The site on this target, a type II toxin-antitoxin RelE/ParE family toxin from Shewanella algae, posed a mixed chemical problem. Its largely helical surface set acidic side chains among hydrophobic ones, so an antibody had to cover oily patches without leaving charges stranded. No binder here was ever made or assayed, and all structures and binding effects are predictions.

Target sequence: MNMNYSVVWEDDGVSDRLQHIEHLFENAGEAVAVKANNKVSSATDLLSASPYMGVGWSGKGRRLNIPALKISLFYSVDDEMKEVRISRMLHNSIRL

Starting antibody Fv, heavy and light chains: VH: EVQLQESGPSLVKPSQTLSLTCSVTGDSITRNFWNWIRKFPGNKLEYMGYISLSGRTSYNPSLESRISITRDTSKNQYYLQLNSVTTEDTATYFCARLNFAYERDYWGQGTTLTVSS VL: QAVVTQESALTTSPGETVTLTCRSSTGAVSEVFSANWVQEKPDHLFTGLIGGTTKRMPGVPARFSGSLIGDKAALTITGAQTEDEAIYFCALERIGSAVFGGGTKLTVL

A model of the two together, with the target as the first chain:
């Protein structure tokens, strides 16, 4: 039985992710940037299988921390469409 | 929907500079990586380079001495210049948004450019 | 400068499973590159299928999957359909560059 939700990156989330990749490439090199991007993909694979594993965040939103990267994914779950929608990807030092 | 459209001349003489424009609608060029790719006769593809969301560029080492990618954010356009062209630069040129974040890729329709005397 | 090698042509039939491969001259794909697969149909219609070696792009049919087989990247079409007849390019990517293979022409008869 395939219960996986699809992962959809909203425009701001895509931009956040690409800024993170570019920053790592510039400051730590390609190998570090590639590994970091793969960890983001692994985290979204977990969300695909377990959409509610993150914690509640502001209203209907949810947050999943990726400790190795010190980054959080901010997302919502659409159970009707079976989607996990990533709205932001922010470094944990950024306080909202 | 994101759309990309190449424009520029279809014929350039050897030793001149090839100049192409990519016009983007449906996305801002400040929010993604924007690429140039060319396809030679015989179906060989070559990645040429990108301009990033912050305006930084990176180029295929084989072209680095001749290539320049720039942008105009007010027009939502980015540009390719290739200096000192030869007949070996004859190809179909594509602009593309090839996103490493697993978003849908978008390609322009391509524009064929011939380098000939 | 890496050379990326693909089968030049493959033939399959509707409903069959076919696997296309992509090899780098500079070593195992898994250690240095992200492998992407792009489909080209007539009139330069390019569609991204697989990114990050294994991740199907949004809207791509589930019959397409990406994987590693030994030191090669692979695109598998499980239950090929007639509309899958196309040229398939592998791109081995690093940030700031990519190297394309020569493309595999897939015929579905």

Numbering runs sequentially along each chain. Each edit was made on the template, the best design so far, and was carried forward only if it improved on it.

## Trial 1: heavy A101D

Heavy Ala101, in CDR-H3, grazed target Arg17. Scoring A101D suggested essentially unchanged binding. The aspartate only brushed target Arg17 and Ser41, forming no salt bridge, so its charge probably earned little.

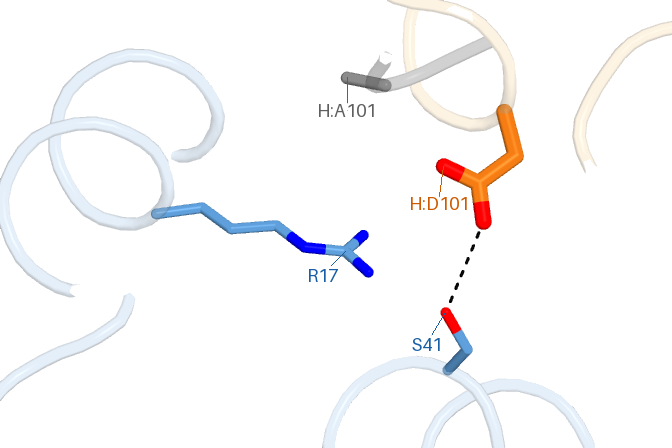
Heavy A101D near target Arg17 and Ser41, with the old binder laid onto the new pose (old side chain gray, new orange, target blue). Dashes in these pictures mark polar contacts in a single prediction; a bond that most other predictions lack is treated as absent in the text.

## Trial 2: light I95V

Light Ile95, in CDR-L3, packed against target Ile21 and Phe25. I95V was classed as affinity-neutral in the prediction. Valine kept both partners, and heavy Tyr102 gained a hydrogen bond to target Asn37. The smaller hydrophobic side chain apparently sufficed.

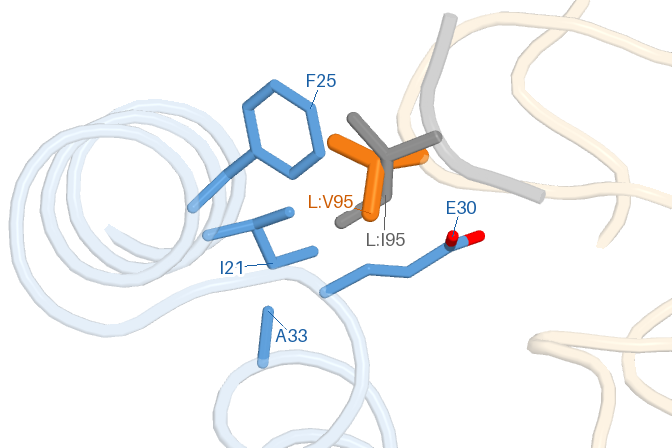
Light I95V with target Ile21, Phe25, Glu30 and Ala33.

## Trial 3: heavy S52Y

Heavy Ser52, in CDR-H2, hydrogen-bonded to target Glu22. With S52Y, the complex was expected to form far less readily. No reliable binding pose emerged. Tyrosine also carries a hydroxyl, but its ring probably could not fit where serine reached the carboxylate.

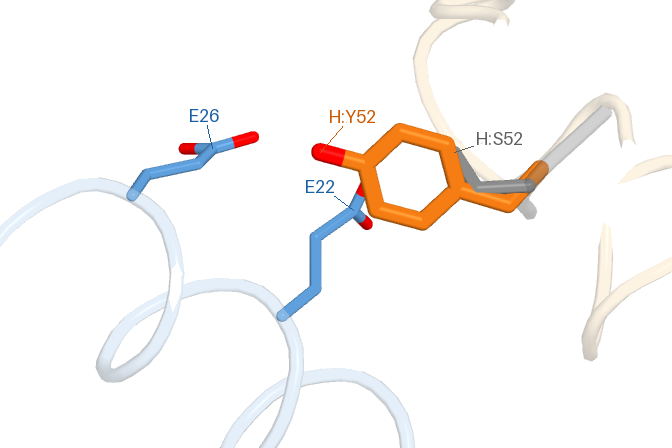
Heavy S52Y laid onto the earlier design's pose, with target Glu22 and Glu26.

## Trial 4: light V29F

Light Val29, in CDR-L1, had no lasting contact with the target. In the V29F variant, predicted recognition improved, and it became the template.

The phenylalanine made no steady contact either. Elsewhere, heavy Phe100 gained packing on target Ile21 and a backbone hydrogen bond to Asn37, and light Val32 settled against target Ala31, while heavy Tyr102 left target Arg17. The benefit seemed indirect, perhaps a repositioning of neighboring loops.

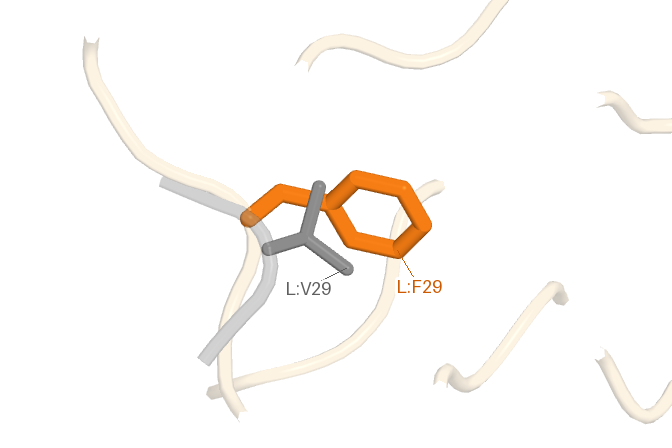
Light V29F, with no target residue close enough to draw.

## Trial 5: heavy R31Y

Heavy Arg31, in CDR-H1, formed a salt bridge with target Asp12 and a hydrogen bond to the backbone of Asp11. Scoring R31Y suggested poorer binding.

Tyrosine lay against target Asp11 and Ser15 and hydrogen-bonded to Asp12, and heavy Leu53 picked up target Ser15. However, the salt bridge was gone, and heavy Asp27 now sat near the like-charged target Asp11. Neutral contacts seemed a poor substitute for positive charge.

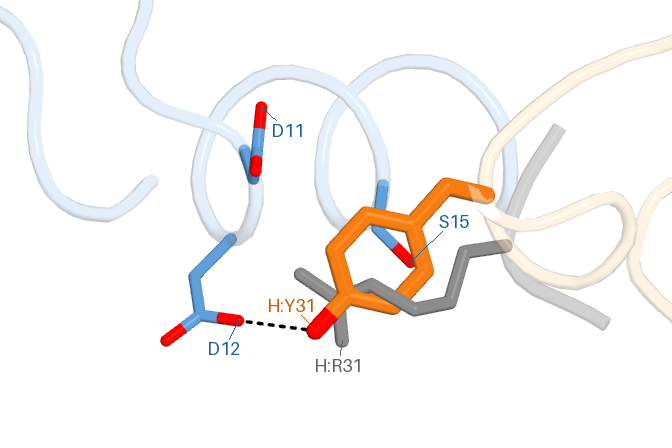
Heavy R31Y with target Asp11, Asp12 and Ser15.

## Trial 6: heavy N32T

Heavy Asn32, in CDR-H1, rested on target Leu18. N32T was predicted to be strongly affinity-reducing.

Threonine still met Leu18, and light Val32 gained target Val34. But heavy Arg31 lost its bond to the target Asp11 backbone, and heavy Asn99 and Phe100 lost their packing on target Leu18 and Ile21, respectively. Asparagine may have been holding the surrounding loops in shape.

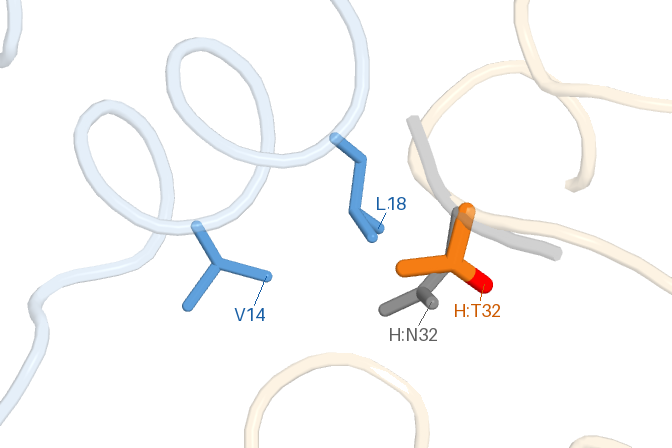
Heavy N32T with target Val14 and Leu18.

## Trial 7: heavy S52D

S52D replaced the heavy serine that hydrogen-bonded to target Glu22. The modelled complex formed far less readily, and no dependable pose was found. Aspartate is fairly small, but it would have swapped a hydrogen-bond donor for a negative charge facing another carboxylate.

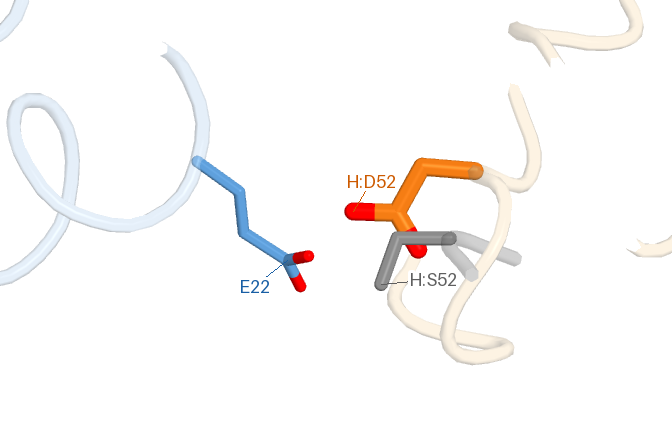
Heavy S52D with target Glu22.

## Trial 8: heavy L53G

Heavy Leu53, in CDR-H2, lay across target Leu18 and Gln19. In the L53G variant, computed recognition was far poorer than in the template, and the binder could not be placed with confidence. Glycine removed the hydrophobic cover and may also have loosened the loop bearing heavy Ser52 and Ser54, both partners of target Glu22.

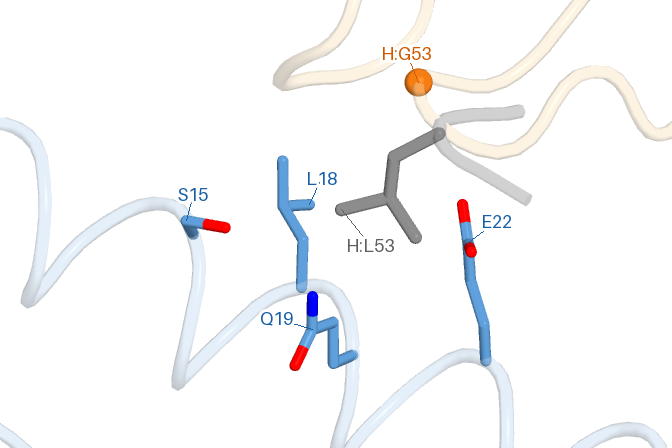
Heavy L53G with target Ser15, Leu18, Gln19 and Glu22.

## Trial 9: heavy N32L

N32L put a hydrophobic side chain where heavy Asn32 touched target Leu18. Scoring it suggested much poorer binding, with no trustworthy pose. Leucine against leucine sounds attractive, but this result and the threonine one implied that asparagine's particular shape or amide group mattered more than oiliness.

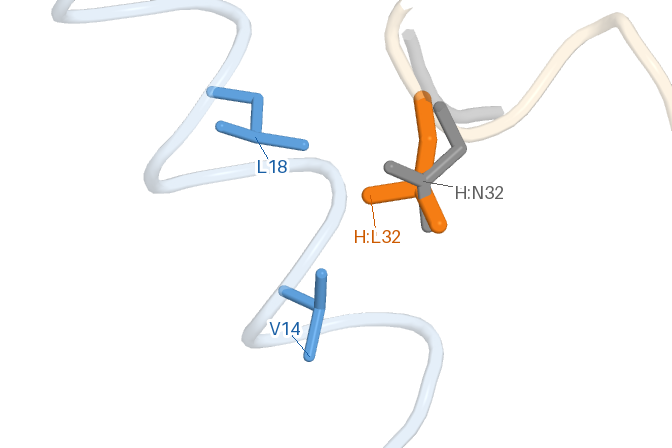
Heavy N32L with target Val14 and Leu18.

## Trial 10: heavy R31N

R31N exchanged the heavy arginine that engaged target Asp11 and Asp12 for a shorter, neutral amide. The prediction classed it as affinity-reducing. Asparagine only skimmed target Ser15 and Leu18, and heavy Asn99 came off Leu18. As with tyrosine, losing a long, positive side chain was the likely cost.

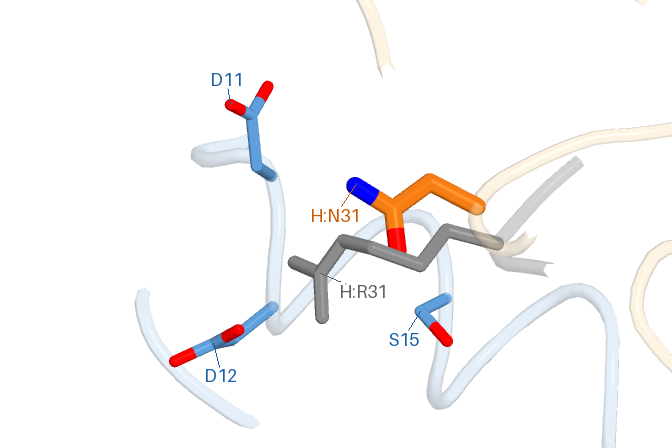
Heavy R31N with target Asp11, Asp12 and Ser15.

## Trial 11: light I95Y

In this template, light Ile95 contacted target Ile21, Phe25, Ala33 and Val34, and its backbone hydrogen-bonded to Glu30. With I95Y, the complex was expected to form about as readily.

Tyrosine kept Ile21, Phe25 and the backbone bond, trading Ala33 and Val34 for packing on Glu30. Taken with valine, this suggested that size mattered little while the hydrophobic patch stayed covered.

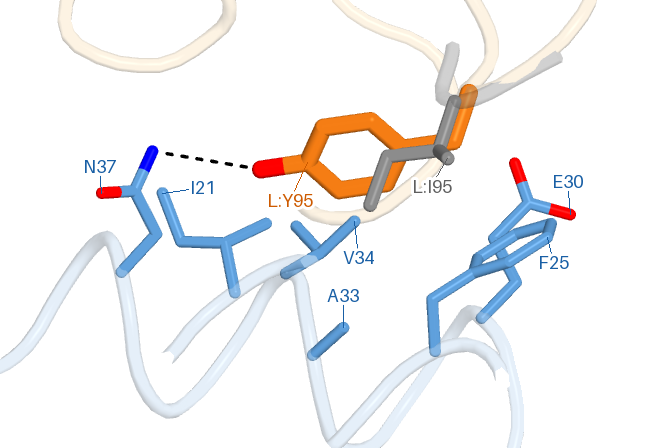
Light I95Y with target Ile21, Phe25, Glu30, Ala33, Val34 and Asn37.

## Trial 12: heavy S52H

S52H offered target Glu22 an imidazole in place of its hydrogen-bond partner, heavy Ser52. Predicted recognition was far poorer than in the template, and no convincing pose resulted. Histidine can donate a hydrogen bond, so the difficulty was probably its bulk and geometry.

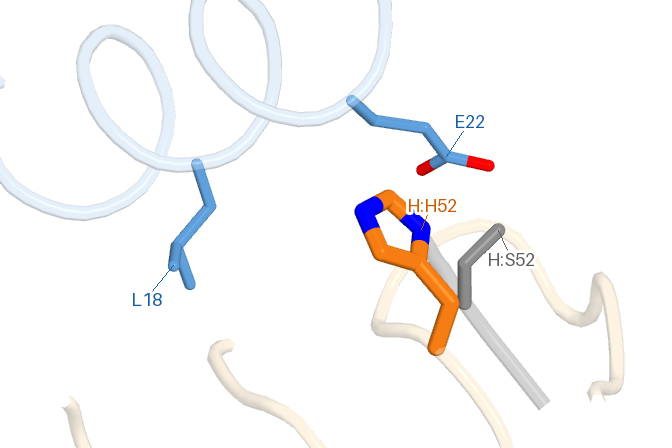
Heavy S52H with target Leu18 and Glu22.

## Trial 13: light G96A

Light Gly96, in CDR-L3, made no persistent target contact. Scoring G96A suggested better binding, and the variant became the template.

Alanine lightly touched target Phe25, and the backbone of heavy Ala101 gained a hydrogen bond to target Arg17. The methyl group may have added a little hydrophobic contact while steadying the loop, since alanine allows fewer backbone conformations than glycine.

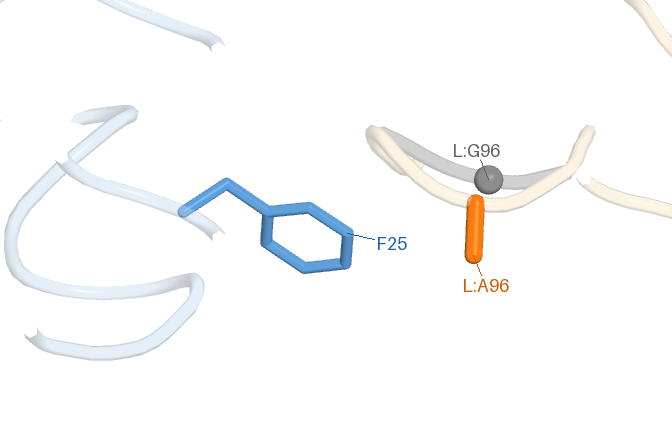
Light G96A with target Phe25.

## Trial 14: heavy Y102P

Heavy Tyr102, in CDR-H3, by now only grazed target Asn37. Y102P was computed to be affinity-reducing.

Proline brushed target Ser41, while heavy Arg31 and light Ala96 gained packing on target Ser15 and Phe25, respectively. Within CDR-H3, however, Asn99 left target Leu18, and Phe100 and Ala101 lost their backbone bonds to target Asn37 and Arg17. Proline's constrained ring probably distorted a loop that bound partly through its main chain.

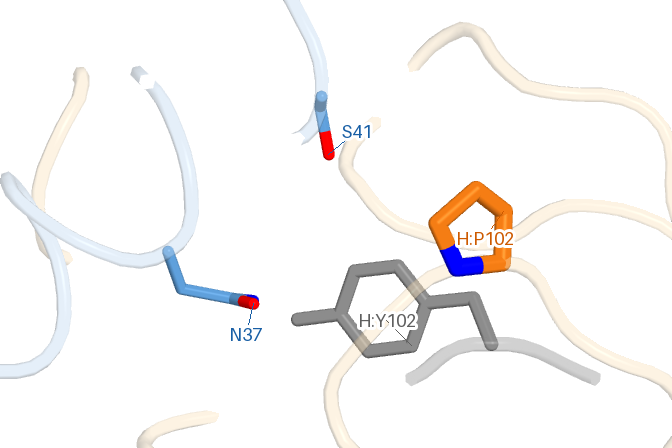
Heavy Y102P with target Asn37 and Ser41.

## Trial 15: light V32G

Light Val32, in CDR-L1, packed against target Ala31 and Lys35. With V32G, the complex was predicted to form more readily, making this variant the template.

The glycine backbone hydrogen-bonded to target Asn38, taking over from light Glu31. Light Phe33 gained packing on target Glu30, heavy Phe100 on target Leu18, and heavy Glu103 on target Val14. Removing the side chain plausibly let the loop settle closer to the helix.

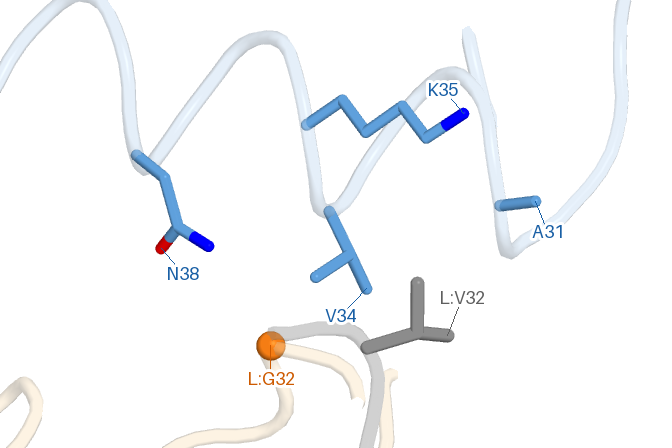
Light V32G with target Ala31, Val34, Lys35 and Asn38.

## Trial 16: heavy S52Y

S52Y was tried on the updated template, where heavy Ser52 still hydrogen-bonded to target Glu22. Modelled recognition was far poorer than in the template.

This time a pose emerged, with tyrosine merely leaning on Glu22. Heavy Ser54 also lost its bond to that glutamate, and heavy Arg31 lost its salt bridge to target Asp12 and backbone bond to Ser15. Light Arg94 and Ile95 gained packing on target Glu30 and Ala33, but the ring seemed to have displaced the heavy-chain loops.

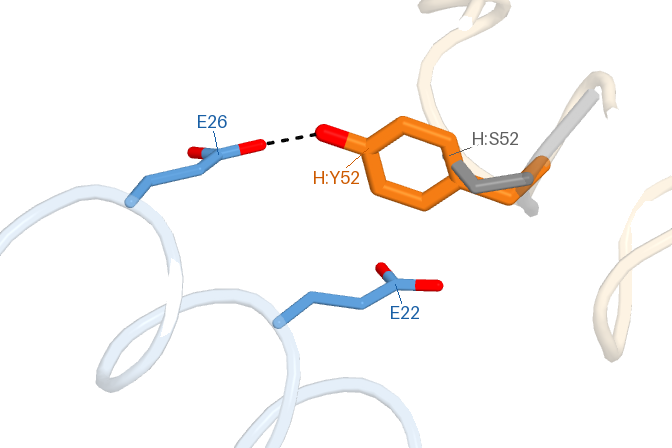
Heavy S52Y with target Glu22 and Glu26.

## Trial 17: heavy A101L

Heavy Ala101 now sat against target Val14. Scoring A101L suggested much poorer binding.

Leucine packed on target Leu18, Ile21 and Asn37, with a backbone bond to Arg17. Despite further packing by heavy Arg31 and Phe33, hydrogen bonds from the backbones of heavy Arg31 and Phe100 to target Ser15 and Asn37 vanished, as did heavy Asn99's contact with target Leu18. Aspartate had been tolerated on an earlier template, so size alone was a doubtful explanation. Leucine may have intruded into the hydrophobic patch and displaced its neighbors.

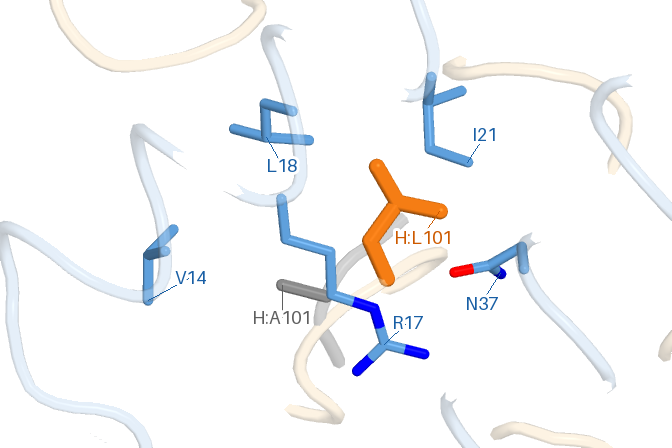
Heavy A101L with target Val14, Arg17, Leu18, Ile21 and Asn37.

## What the target wanted

The best design combined light V29F, G96A and V32G. It was predicted to bind far better than the starting antibody, with a confidently modelled interface.

Final sequences: VH: EVQLQESGPSLVKPSQTLSLTCSVTGDSITRNFWNWIRKFPGNKLEYMGYISLSGRTSYNPSLESRISITRDTSKNQYYLQLNSVTTEDTATYFCARLNFAYERDYWGQGTTLTVSS VL: QAVVTQESALTTSPGETVTLTCRSSTGAFSEGFSANWVQEKPDHLFTGLIGGTTKRMPGVPARFSGSLIGDKAALTITGAQTEDEAIYFCALERIASAVFGGGTKLTVL

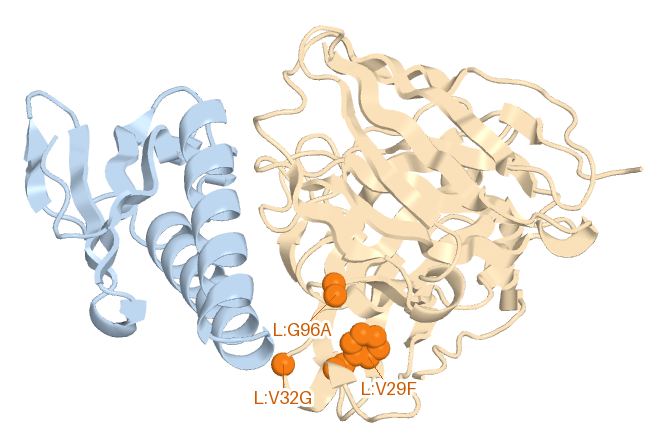
The final complex, with the target pale blue, the binder pale orange and side chains differing from the start as orange spheres.

Against the target's acids, the predictions favored a long, positive side chain at heavy 31 for Asp12 and a small hydroxyl at heavy 52 for Glu22, alongside heavy Ser54. Heavy Arg56, light Arg94 and light Lys55 formed salt bridges with target Glu26, Glu30 and Asp45, respectively, though these positions were never varied.

Over target Leu18, Ile21 and Phe25, they favored hydrophobic cover from heavy Leu53, heavy Phe100 and light position 95, where isoleucine, valine and tyrosine served about equally. Heavy 32 did best as asparagine. The predicted gains came from the light-chain loops, with phenylalanine at 29, glycine at 32 and alanine at 96, probably largely by adjusting the fit.

The predictions disfavored rings or negative charge at heavy 52, neutral replacements at heavy 31, threonine or leucine at heavy 32, glycine at heavy 53, and leucine at heavy 101 or proline at heavy 102, which both disturbed the backbone hydrogen bonding of CDR-H3.